# Shaping a minibinder against a Nitrospira DUF4325 protein

A lone cysteine sits on a strand near the start of this target, a DUF4325 domain-containing protein from Nitrospira, just beyond a run of alternating acidic and hydrophobic residues. The sequence, which may be one domain of the protein, was: MGNVTGDSPQPEFDLECHGDSVRIRLLRPDFIARSEARRLLANLENVREIIVDFRDVRSVGQGFADEVFRVFTTRHPGIVIHPEHASPPVLAMIKHVRPATPPE

The starting binder, 87 residues long, was: QSKKIRKMSARTAKSILIFNTNILYARRKAKGPASIDEIVDEVMKGFEENAKEFPDEFESPEEKKEYLKELKPLAKEVLKKLLAKSQ

Structure prediction before any mutation:
């Protein structure tokens, strides 16, 4: 049990809280799976706005993007998620999974 | 994959806890009086539910128990500070 991990893994993301908003800085170059997105969004169901900072991200998988930008926002229509500093390929993936129609 | 699924850093978990405690305190205060215990229970319910959803974030059941055990007193500390500031 005790030596299964390196015990000091780099964090995958960091949070800054500002009023009803959270800023999430992604600290890994790739985010692929839906489970990574669900972990990112865990316990954030009470906020009004989430800003996801992609400055250090090279790529995202379709599952990750779909979970963050379609599934979560559909489940929580009062929460707005904004990407920032996303590269063109990351933005393209986000646009691909995002609902076509913004909420009213 | 040779790497384990990474757990949320302790700093990140504490930040989310503090943030949720502040939000739930403000919501509960706006709806009328609520006890510290009720707010703490609601915050911890969210963390407990997410720990069940992501069991692979923990290296062992003991690590999960320790994670949840350490969060509850922190929520109480945040609420004490919020009550002191509001008075």
């Amino acid at each position: 049990m005790g030596n299964v991990t390196g015990d000091s893994p780099q964090p995958e993301f960091d949070l800054e809280c500002h009023g009803d908003s959270v800023r999430i800085r992604l600290l890994r170059p790739d985010f692929i799976a839906r489970s990574e997105a669900r972990r990112l969004l865990a316990n954030l169901e009470n906020v009004r706005e989430i800003i996801v900072d992609f400055r250090d991200v090279r790529s995202v998988g379709q599952g990750f993007a779909d979970e963050v930008f379609r599934v979560f926002t559909t489940r929580h229509p009062g929460i707005v998620i904004h990407p920032e500093h996303a590269s063109p390929p990351v933005l393209a993936m986000i646009k691909h999974v995002r609902p076509a129609t913004p909420p009213e | 994959q040779s790497k384990k699924i990474r757990k949320m850093s302790a700093r990140t978990a504490k930040s989310i806890l503090i943030f949720n405690t502040n939000i739930l305190y403000a919501r509960r205060k706006a709806k009328g009086p609520a006890s510290i215990d009720e707010i703490v229970d609601e915050v911890m319910k969210g963390f407990e539910e997410n720990a069940k959803e992501f069991p692979d974030e923990f290296e062992s059941p003991e690590e999960k128990k320790e994670y949840l055990k350490e969060l509850k007193p922190l929520a109480k500390e945040v609420l004490k500070k919020l009550l002191a500031k509001s008075q």

All structures and binding outcomes here were computed, not measured. Each trial mutated the template, meaning the best design so far, and was compared with it. The starting binder could not be placed on the target with confidence.

## Trial 1: methionine 8 to glutamine, phenylalanine 19 to tyrosine

Both binder positions lay in the first helix, with no reliable contacts. The variant was flagged as predicted to bind more loosely than the template. Its position was also uncertain, so contacts offered no explanation.

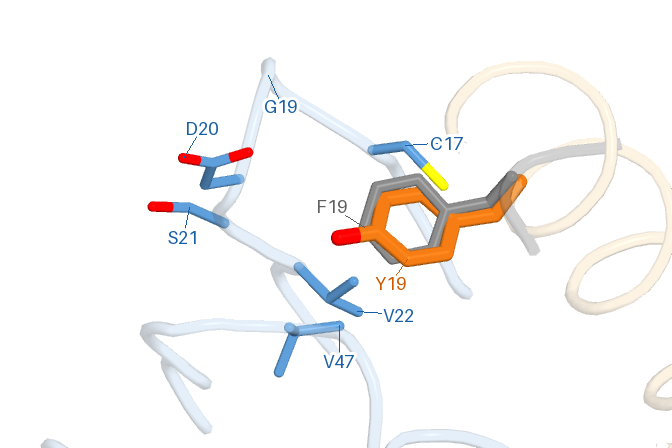
Phenylalanine 19 to tyrosine near target Cys17, Asp20 and Val47, with the old side chain gray, the new one orange and target residues blue. Throughout, dashed lines are the polar contacts of just the one model drawn; the text follows the consensus of the predictions, so the two can differ.

## Trial 2: arginine 6 to glutamate, phenylalanine 19 to tryptophan

These mutations reversed a charge and enlarged a ring in the binder's first helix, neither residue having known partners. With both, predicted affinity fell. No dependable pose emerged.

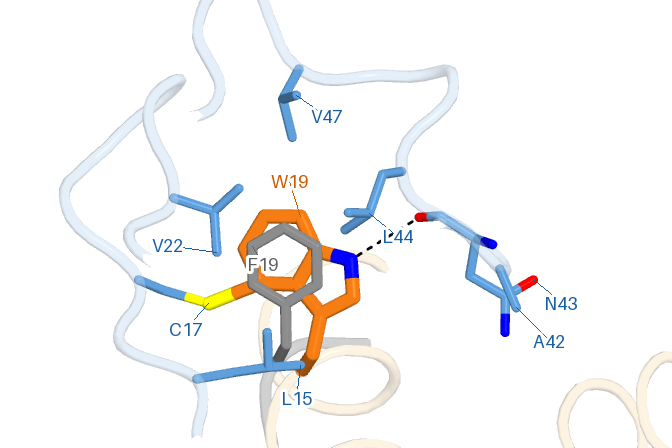
Phenylalanine 19 to tryptophan near target Leu15, Cys17 and Val47, with the old binder overlaid on the new pose.

## Trial 3: phenylalanine 19 to glutamine

Binder Phe19, its contacts still unknown, became a flexible amide. Once this was introduced, the design was predicted to be a weaker binder. The position may have preferred a hydrophobic side chain, but no trustworthy structure supported that guess.

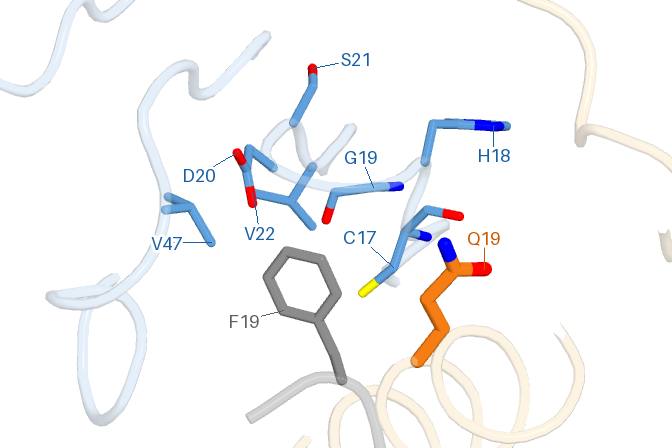
Phenylalanine 19 to glutamine near target Cys17, Gly19 and Val47.

## Trial 4: arginine 6 to asparagine, arginine 11 to alanine, phenylalanine 54 to threonine

The binder gave up two first-helix charges and a loop aromatic, none with established contacts. The computed verdict was an impaired binder. Its placement stayed unresolved, and the starting design remained the template.

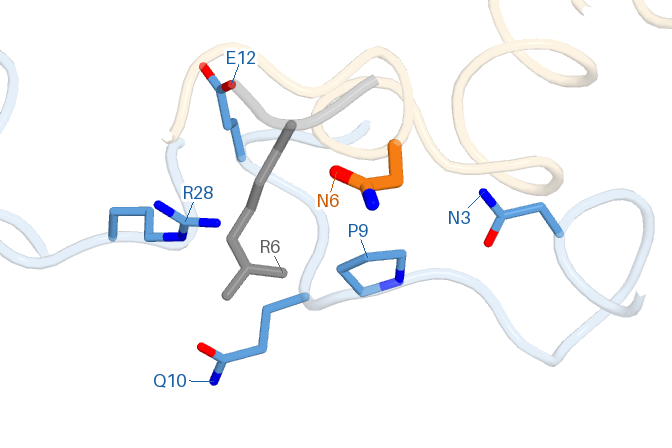
Arginine 6 to asparagine near target Pro9, Glu12 and Arg28.

## Trial 5: alanine 26 to arginine, glutamate 57 to aspartate

Binder Ala26 lay in the first helix and Glu57 in a loop, neither with reliable partners. This variant was predicted to bind more tightly and became the template.

A confident pose appeared. Binder Arg26 formed a salt bridge with target Asp20, while binder Asp57 packed against target Arg39 and bridged to it. Complementary charges at separate places plausibly fixed the orientation, though neither mutation was tested alone.

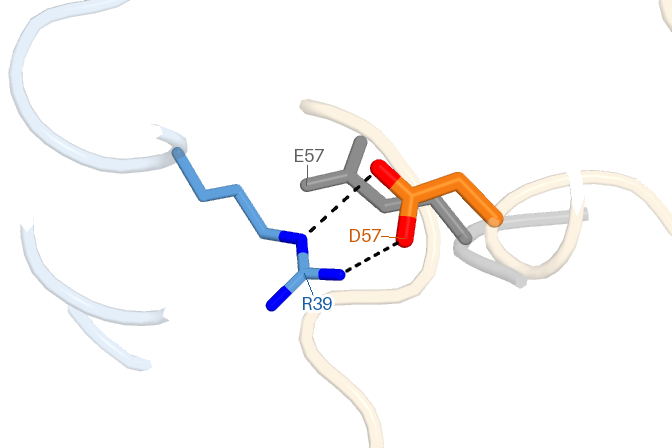
Glutamate 57 to aspartate beside target Arg39.

## Trial 6: phenylalanine 19 to leucine

Binder Phe19 now rested against target Cys17, Val47 and the stretch from Gly19 to Val22. With leucine, predicted affinity rose, and the mutation was kept.

Leu19 retained only Cys17 and Val47. Binder Asn20 gained a hydrogen bond to target Asn46, and binder Thr12 shifted from target Leu15 to Phe13. A compact side chain may have seated the helix better, consistent with the earlier setbacks of variants carrying larger rings.

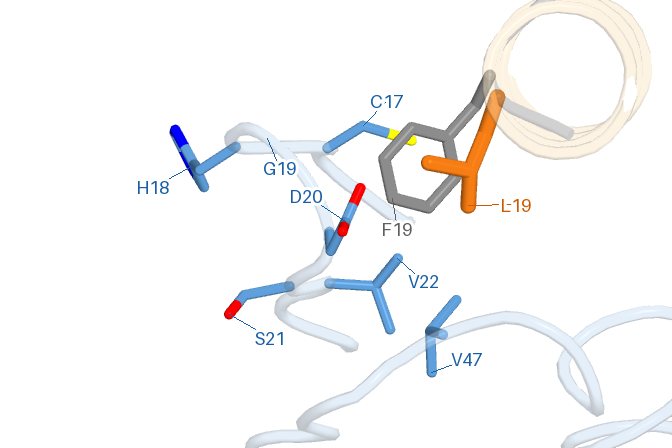
Phenylalanine 19 to leucine near target Cys17, Val22 and Val47.

## Trial 7: methionine 8 to tyrosine

Binder Met8 packed against target Phe13. Once tyrosine replaced it, modelled binding was neither tighter nor weaker, and the template stayed.

Tyr8 kept that packing and hydrogen-bonded to the backbone of target Ala42, while binder Leu24 reached target Asn46. However, binder Arg11 lost its salt bridge to target Asp14, and binder Thr12 left Phe13. Gains and losses apparently cancelled.

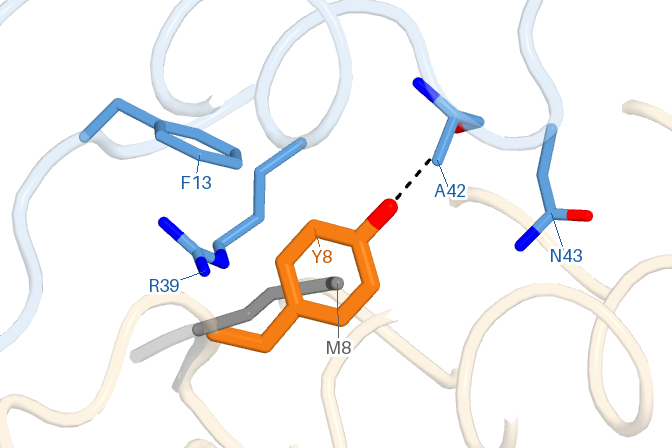
Methionine 8 to tyrosine near target Phe13 and Ala42.

## Trial 8: asparagine 20 to histidine

Binder Asn20 hydrogen-bonded to target Asn46 and to the backbone of target Asn43. The predicted verdict on histidine was a severely impaired binder, with no reliable pose. A bulkier ring probably could not reproduce the small amide's bonding geometry against this loop.

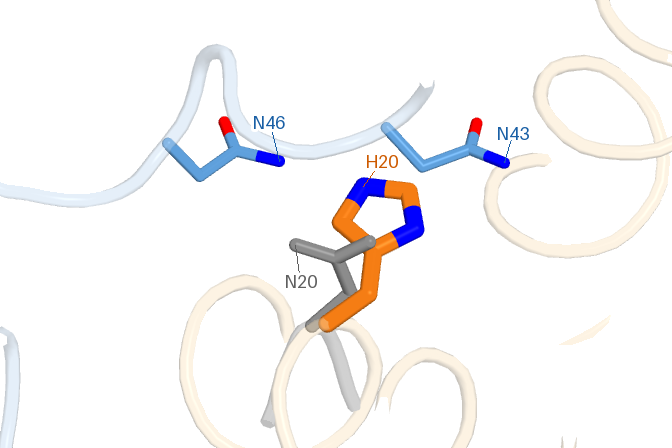
Asparagine 20 to histidine near target Asn43 and Asn46, with the variant overlaid on the earlier pose.

## Trial 9: phenylalanine 54 to tryptophan

Binder Phe54 lay against Arg38 and Arg39 on a target helix. The tryptophan variant was flagged for far looser predicted binding, and the pose became uncertain. Aromatic rings often pack well on arginines, but the larger indole may not have fitted here.

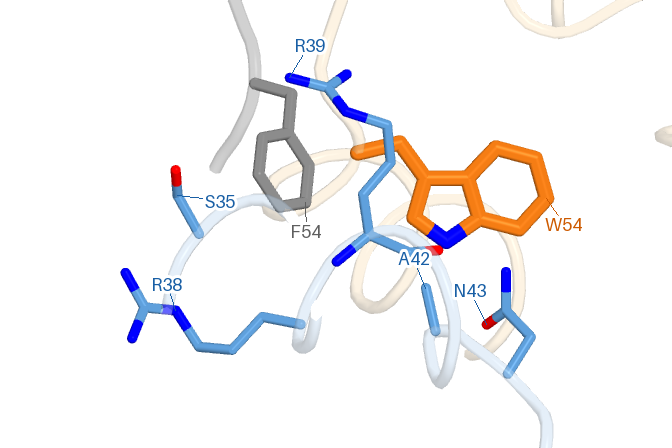
Phenylalanine 54 to tryptophan near target Arg38 and Arg39, with the variant overlaid on the earlier pose.

## Trial 10: glutamine 1 to serine, isoleucine 5 to arginine, serine 15 to lysine

Binder Gln1 and Ile5 had no lasting contacts, and Ser15 only grazed target Leu15 and Cys17. With all three mutations, expected affinity rose, and they entered the template.

Binder Lys15 bridged to target Asp14, packed on target Leu15 and hydrogen-bonded to its backbone. Binder Thr12 regained Leu15, while Ser1 and Arg5 found no steady partner. Lysine's long stem and charged tip suited this mixed strand, although its contribution was not isolated.

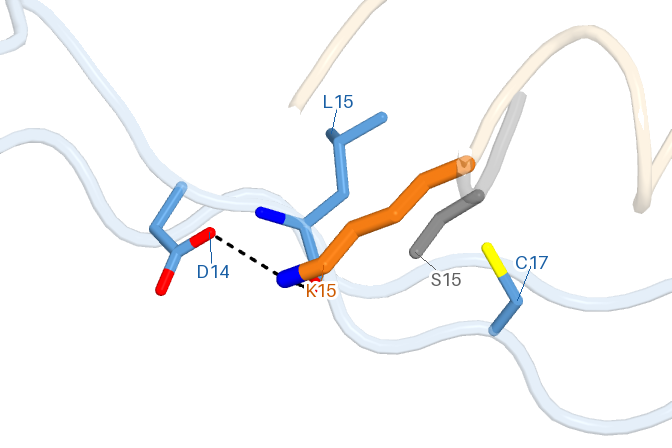
Serine 15 to lysine beside target Asp14, Leu15 and Cys17.

## Trial 11: methionine 8 to tyrosine, threonine 12 to isoleucine, lysine 31 to glutamate

Binder Met8 now only brushed target Arg39, Thr12 packed on target Phe13 and Leu15, and Lys31 had no steady partner. Once the three were mutated, the design became a tighter predicted binder and the new template.

Binder Tyr8 packed on target Pro11, Ile12 covered target Phe13 through Leu15, and Glu31 stayed free. Isoleucine plausibly matched the hydrophobic strand residues better than threonine. Tyrosine alone had been neutral, but on another template, so the credit could not be divided.

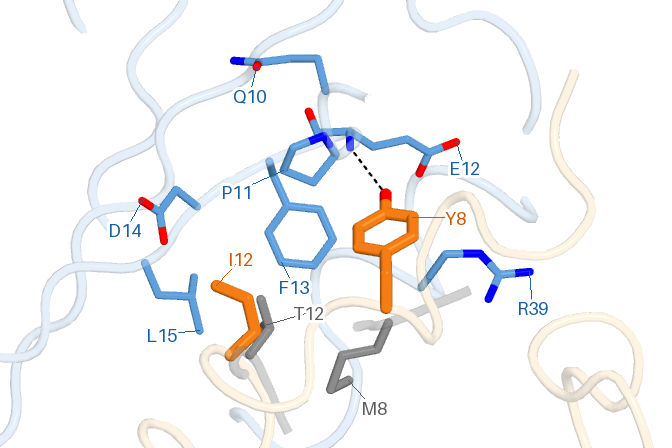
Threonine 12 to isoleucine and methionine 8 to tyrosine near target Pro11, Phe13 and Leu15.

## Trial 12: arginine 6 to leucine

Binder Arg6 touched target Glu12 but sat near the like charge of target Arg28. The computed verdict on leucine was an equivalent binder, and arginine stayed. Leu6 made no lasting contact, so lost packing may have offset relieved repulsion.

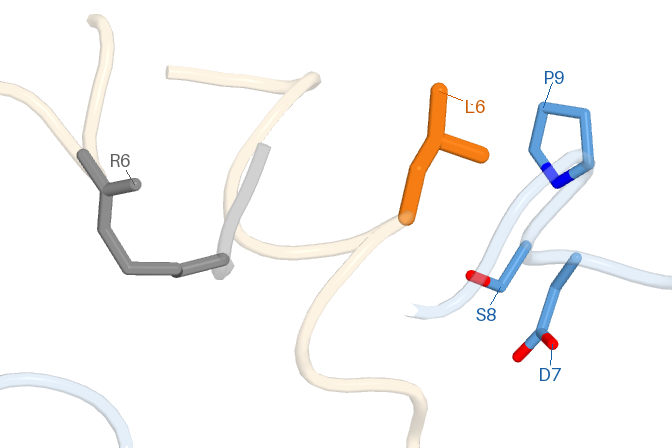
Arginine 6 to leucine near target Asp7, Ser8 and Pro9, with the old binder overlaid on the new pose.

## Trial 13: serine 9 to leucine

Binder Ser9, in the first helix, had no steady partner. The leucine variant was expected to bind more tightly than the template and was carried forward.

Leu9 merely grazed target Arg39, too little to explain the gain. Binder Arg5, however, acquired a salt bridge with target Glu12, while binder Ile12 lost contact with target Asp14. Leucine favors helices more than serine does and may have steadied this end.

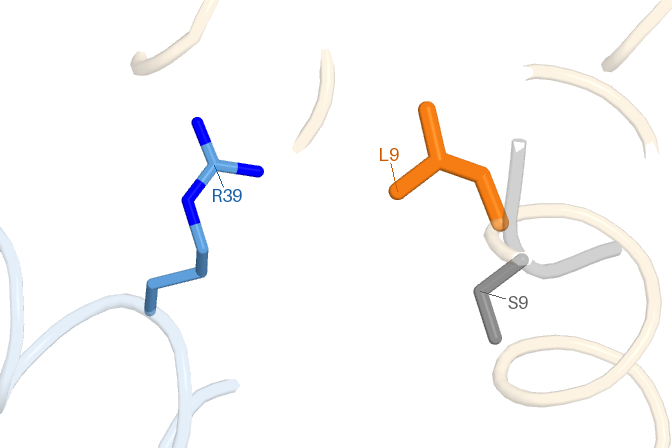
Serine 9 to leucine near target Arg39.

## Trial 14: arginine 5 to isoleucine

Binder Arg5 bridged to target Glu12, despite nearby target Arg28 and Arg39. With the original isoleucine restored, predicted affinity fell. Ile5 packed on target Val4 and binder Ile12 regained target Asp14, but these apparently did not repay the lost salt bridge.

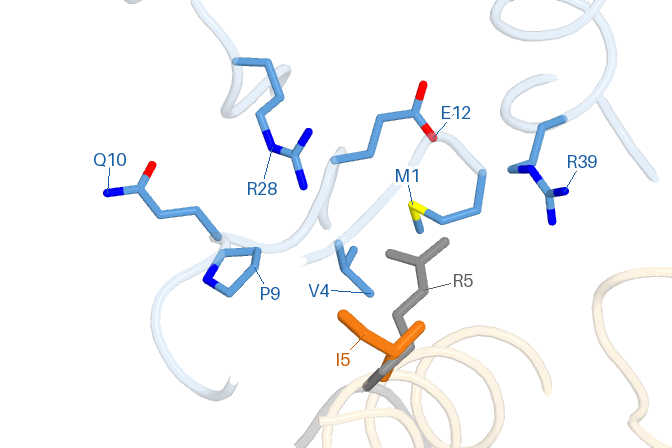
Arginine 5 to isoleucine near target Val4, Glu12, Arg28 and Arg39.

## Trial 15: leucine 19 to histidine

Binder Leu19 packed on target Cys17 and Val47. Once histidine was introduced, predicted binding was essentially unchanged, and leucine stayed.

His19 packed along target Cys17 through Gly19 and hydrogen-bonded to the backbones of target Gly19 and Ser21. Binder Tyr8, Ile12 and Ile16 also gained contacts, but binder Asn20 lost its bond to target Asn46. The position evidently tolerated a small polar ring, so size may have mattered more than hydrophobicity. Glutamine's earlier decline, on a different template, remained unexplained.

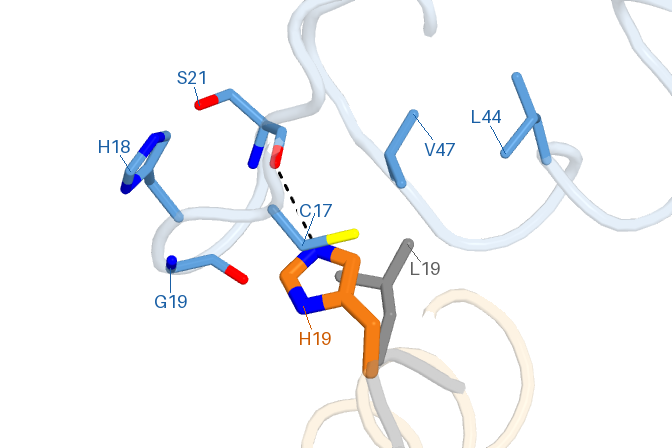
Leucine 19 to histidine near target Cys17, Gly19, Ser21 and Val47.

## Trial 16: lysine 15 to arginine, arginine 27 to serine, asparagine 50 to valine

Binder Lys15 held target Asp14 and Leu15. Binder Arg27 hydrogen-bonded to the backbone of target Asn46, close to target Arg48, and binder Asn50, in the second helix, packed on target Ala42. The predicted verdict was a greatly impaired binder with no dependable pose. All three mutations disturbed interface residues, so none could be blamed individually.

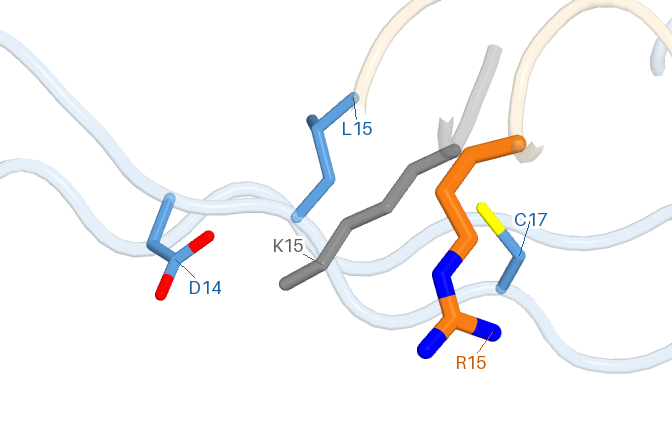
Lysine 15 to arginine near target Asp14 and Leu15, with the variant overlaid on the earlier pose.

## Trial 17: isoleucine 18 to serine, asparagine 50 to glutamine, glutamate 62 to lysine

Binder Asn50 touched target Ala42, whereas Ile18 in the first helix and Glu62 in the third had no steady partners. The variant was flagged as indistinguishable in predicted affinity from the template, which stayed. Binder Gln50 kept Ala42 and added a hydrogen bond to target Asn43, while the other two remained free.

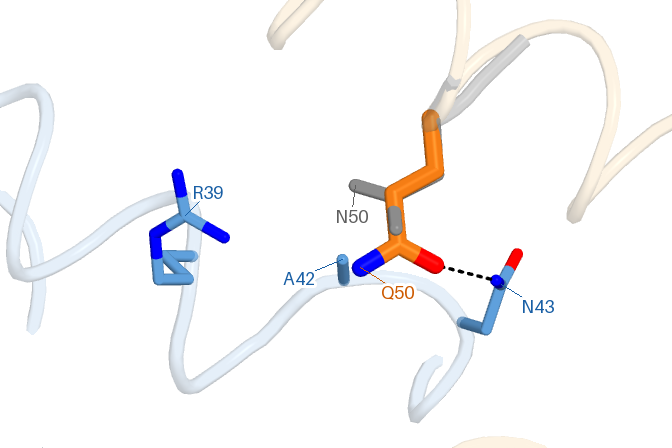
Asparagine 50 to glutamine near target Ala42 and Asn43.

## Trial 18: arginine 27 to glutamate, phenylalanine 54 to tryptophan

Binder Arg27 bonded to the backbone of target Asn46 near positively charged target Arg48, and binder Phe54 packed on target Arg38 and Arg39. With both mutations, expected affinity fell sharply.

Glu27 scarcely reached Asn46, Trp54 kept only Arg39, and binder Asn50 lost target Ala42. Tryptophan alone had already caused a large predicted decline, so the effect of the charge reversal remained unknown.

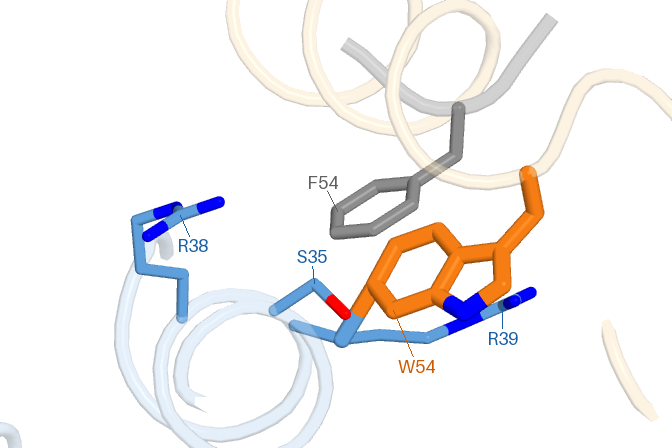
Phenylalanine 54 to tryptophan beside target Ser35, Arg38 and Arg39.

## Trial 19: asparagine 50 to glutamine

Binder Asn50 packed on target Ala42. Once it alone was lengthened to glutamine, modelled binding was neither stronger nor weaker, and asparagine stayed. Gln50 kept Ala42 and again hydrogen-bonded to target Asn43. That bond may simply have replaced one to water.

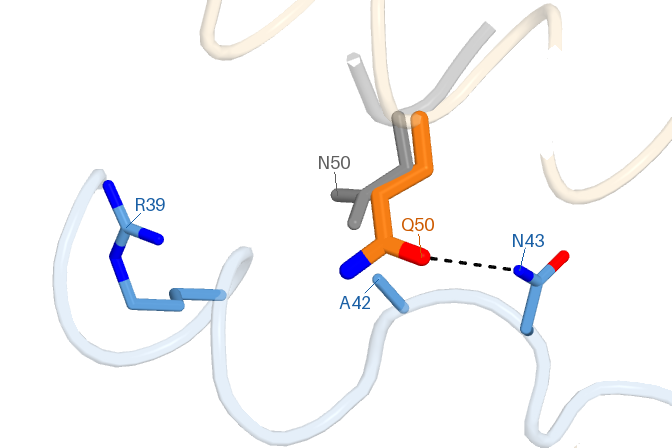
Asparagine 50 to glutamine near target Arg39, Ala42 and Asn43.

## The resulting design

The best design came from trial 13 and carried the mutations of trials 5, 6, 10, 11 and 13. It had a confident modelled interface and was predicted to bind far better than the start. Its sequence was: SSKKRRKYLARIAKKILILNTNILYRRRKAEGPASIDEIVDEVMKGFEENAKEFPDDFESPEEKKEYLKELKPLAKEVLKKLLAKSQ

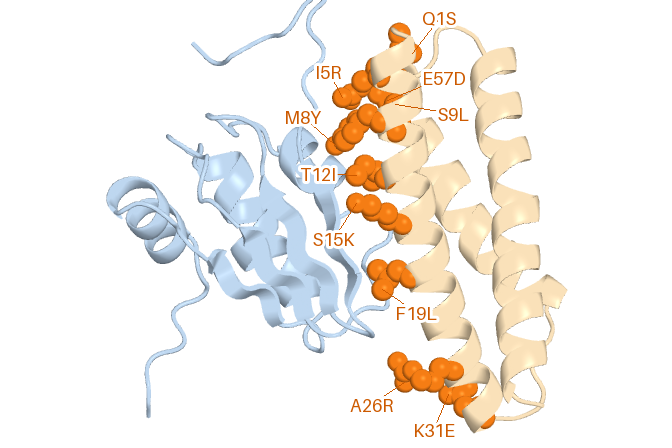
The final complex, with the target pale blue, the binder pale orange and side chains that differ from the start as orange spheres.

## What this target wants

The predictions favored a long first helix laying hydrophobic side chains along the target's strand and loops. Binder Tyr8 met target Pro11, Ile12 and Ile16 shared target Leu15, and Leu19 and Ile23 shared target Val47. Positive charges flanked this stripe: binder Arg5 paired with target Glu12, Arg11 and Lys15 with target Asp14, and Arg26 with target Asp20.

The target loop around Asn46 favored hydrogen-bonding partners, supplied by binder Asn20 and Arg27. Target Arg38 and Arg39 suited the acids Glu53 and Asp57 of the binder, with Phe54 packed against both arginines.

At binder position 19, the predictions favored a compact leucine or histidine, while position 50 accepted either amide and position 9 preferred leucine to serine. They argued most strongly against histidine at 20 and tryptophan at 54, and also against giving up Arg5. Extra hydrogen bonds alone, as at positions 8, 19 and 50, brought no predicted gain.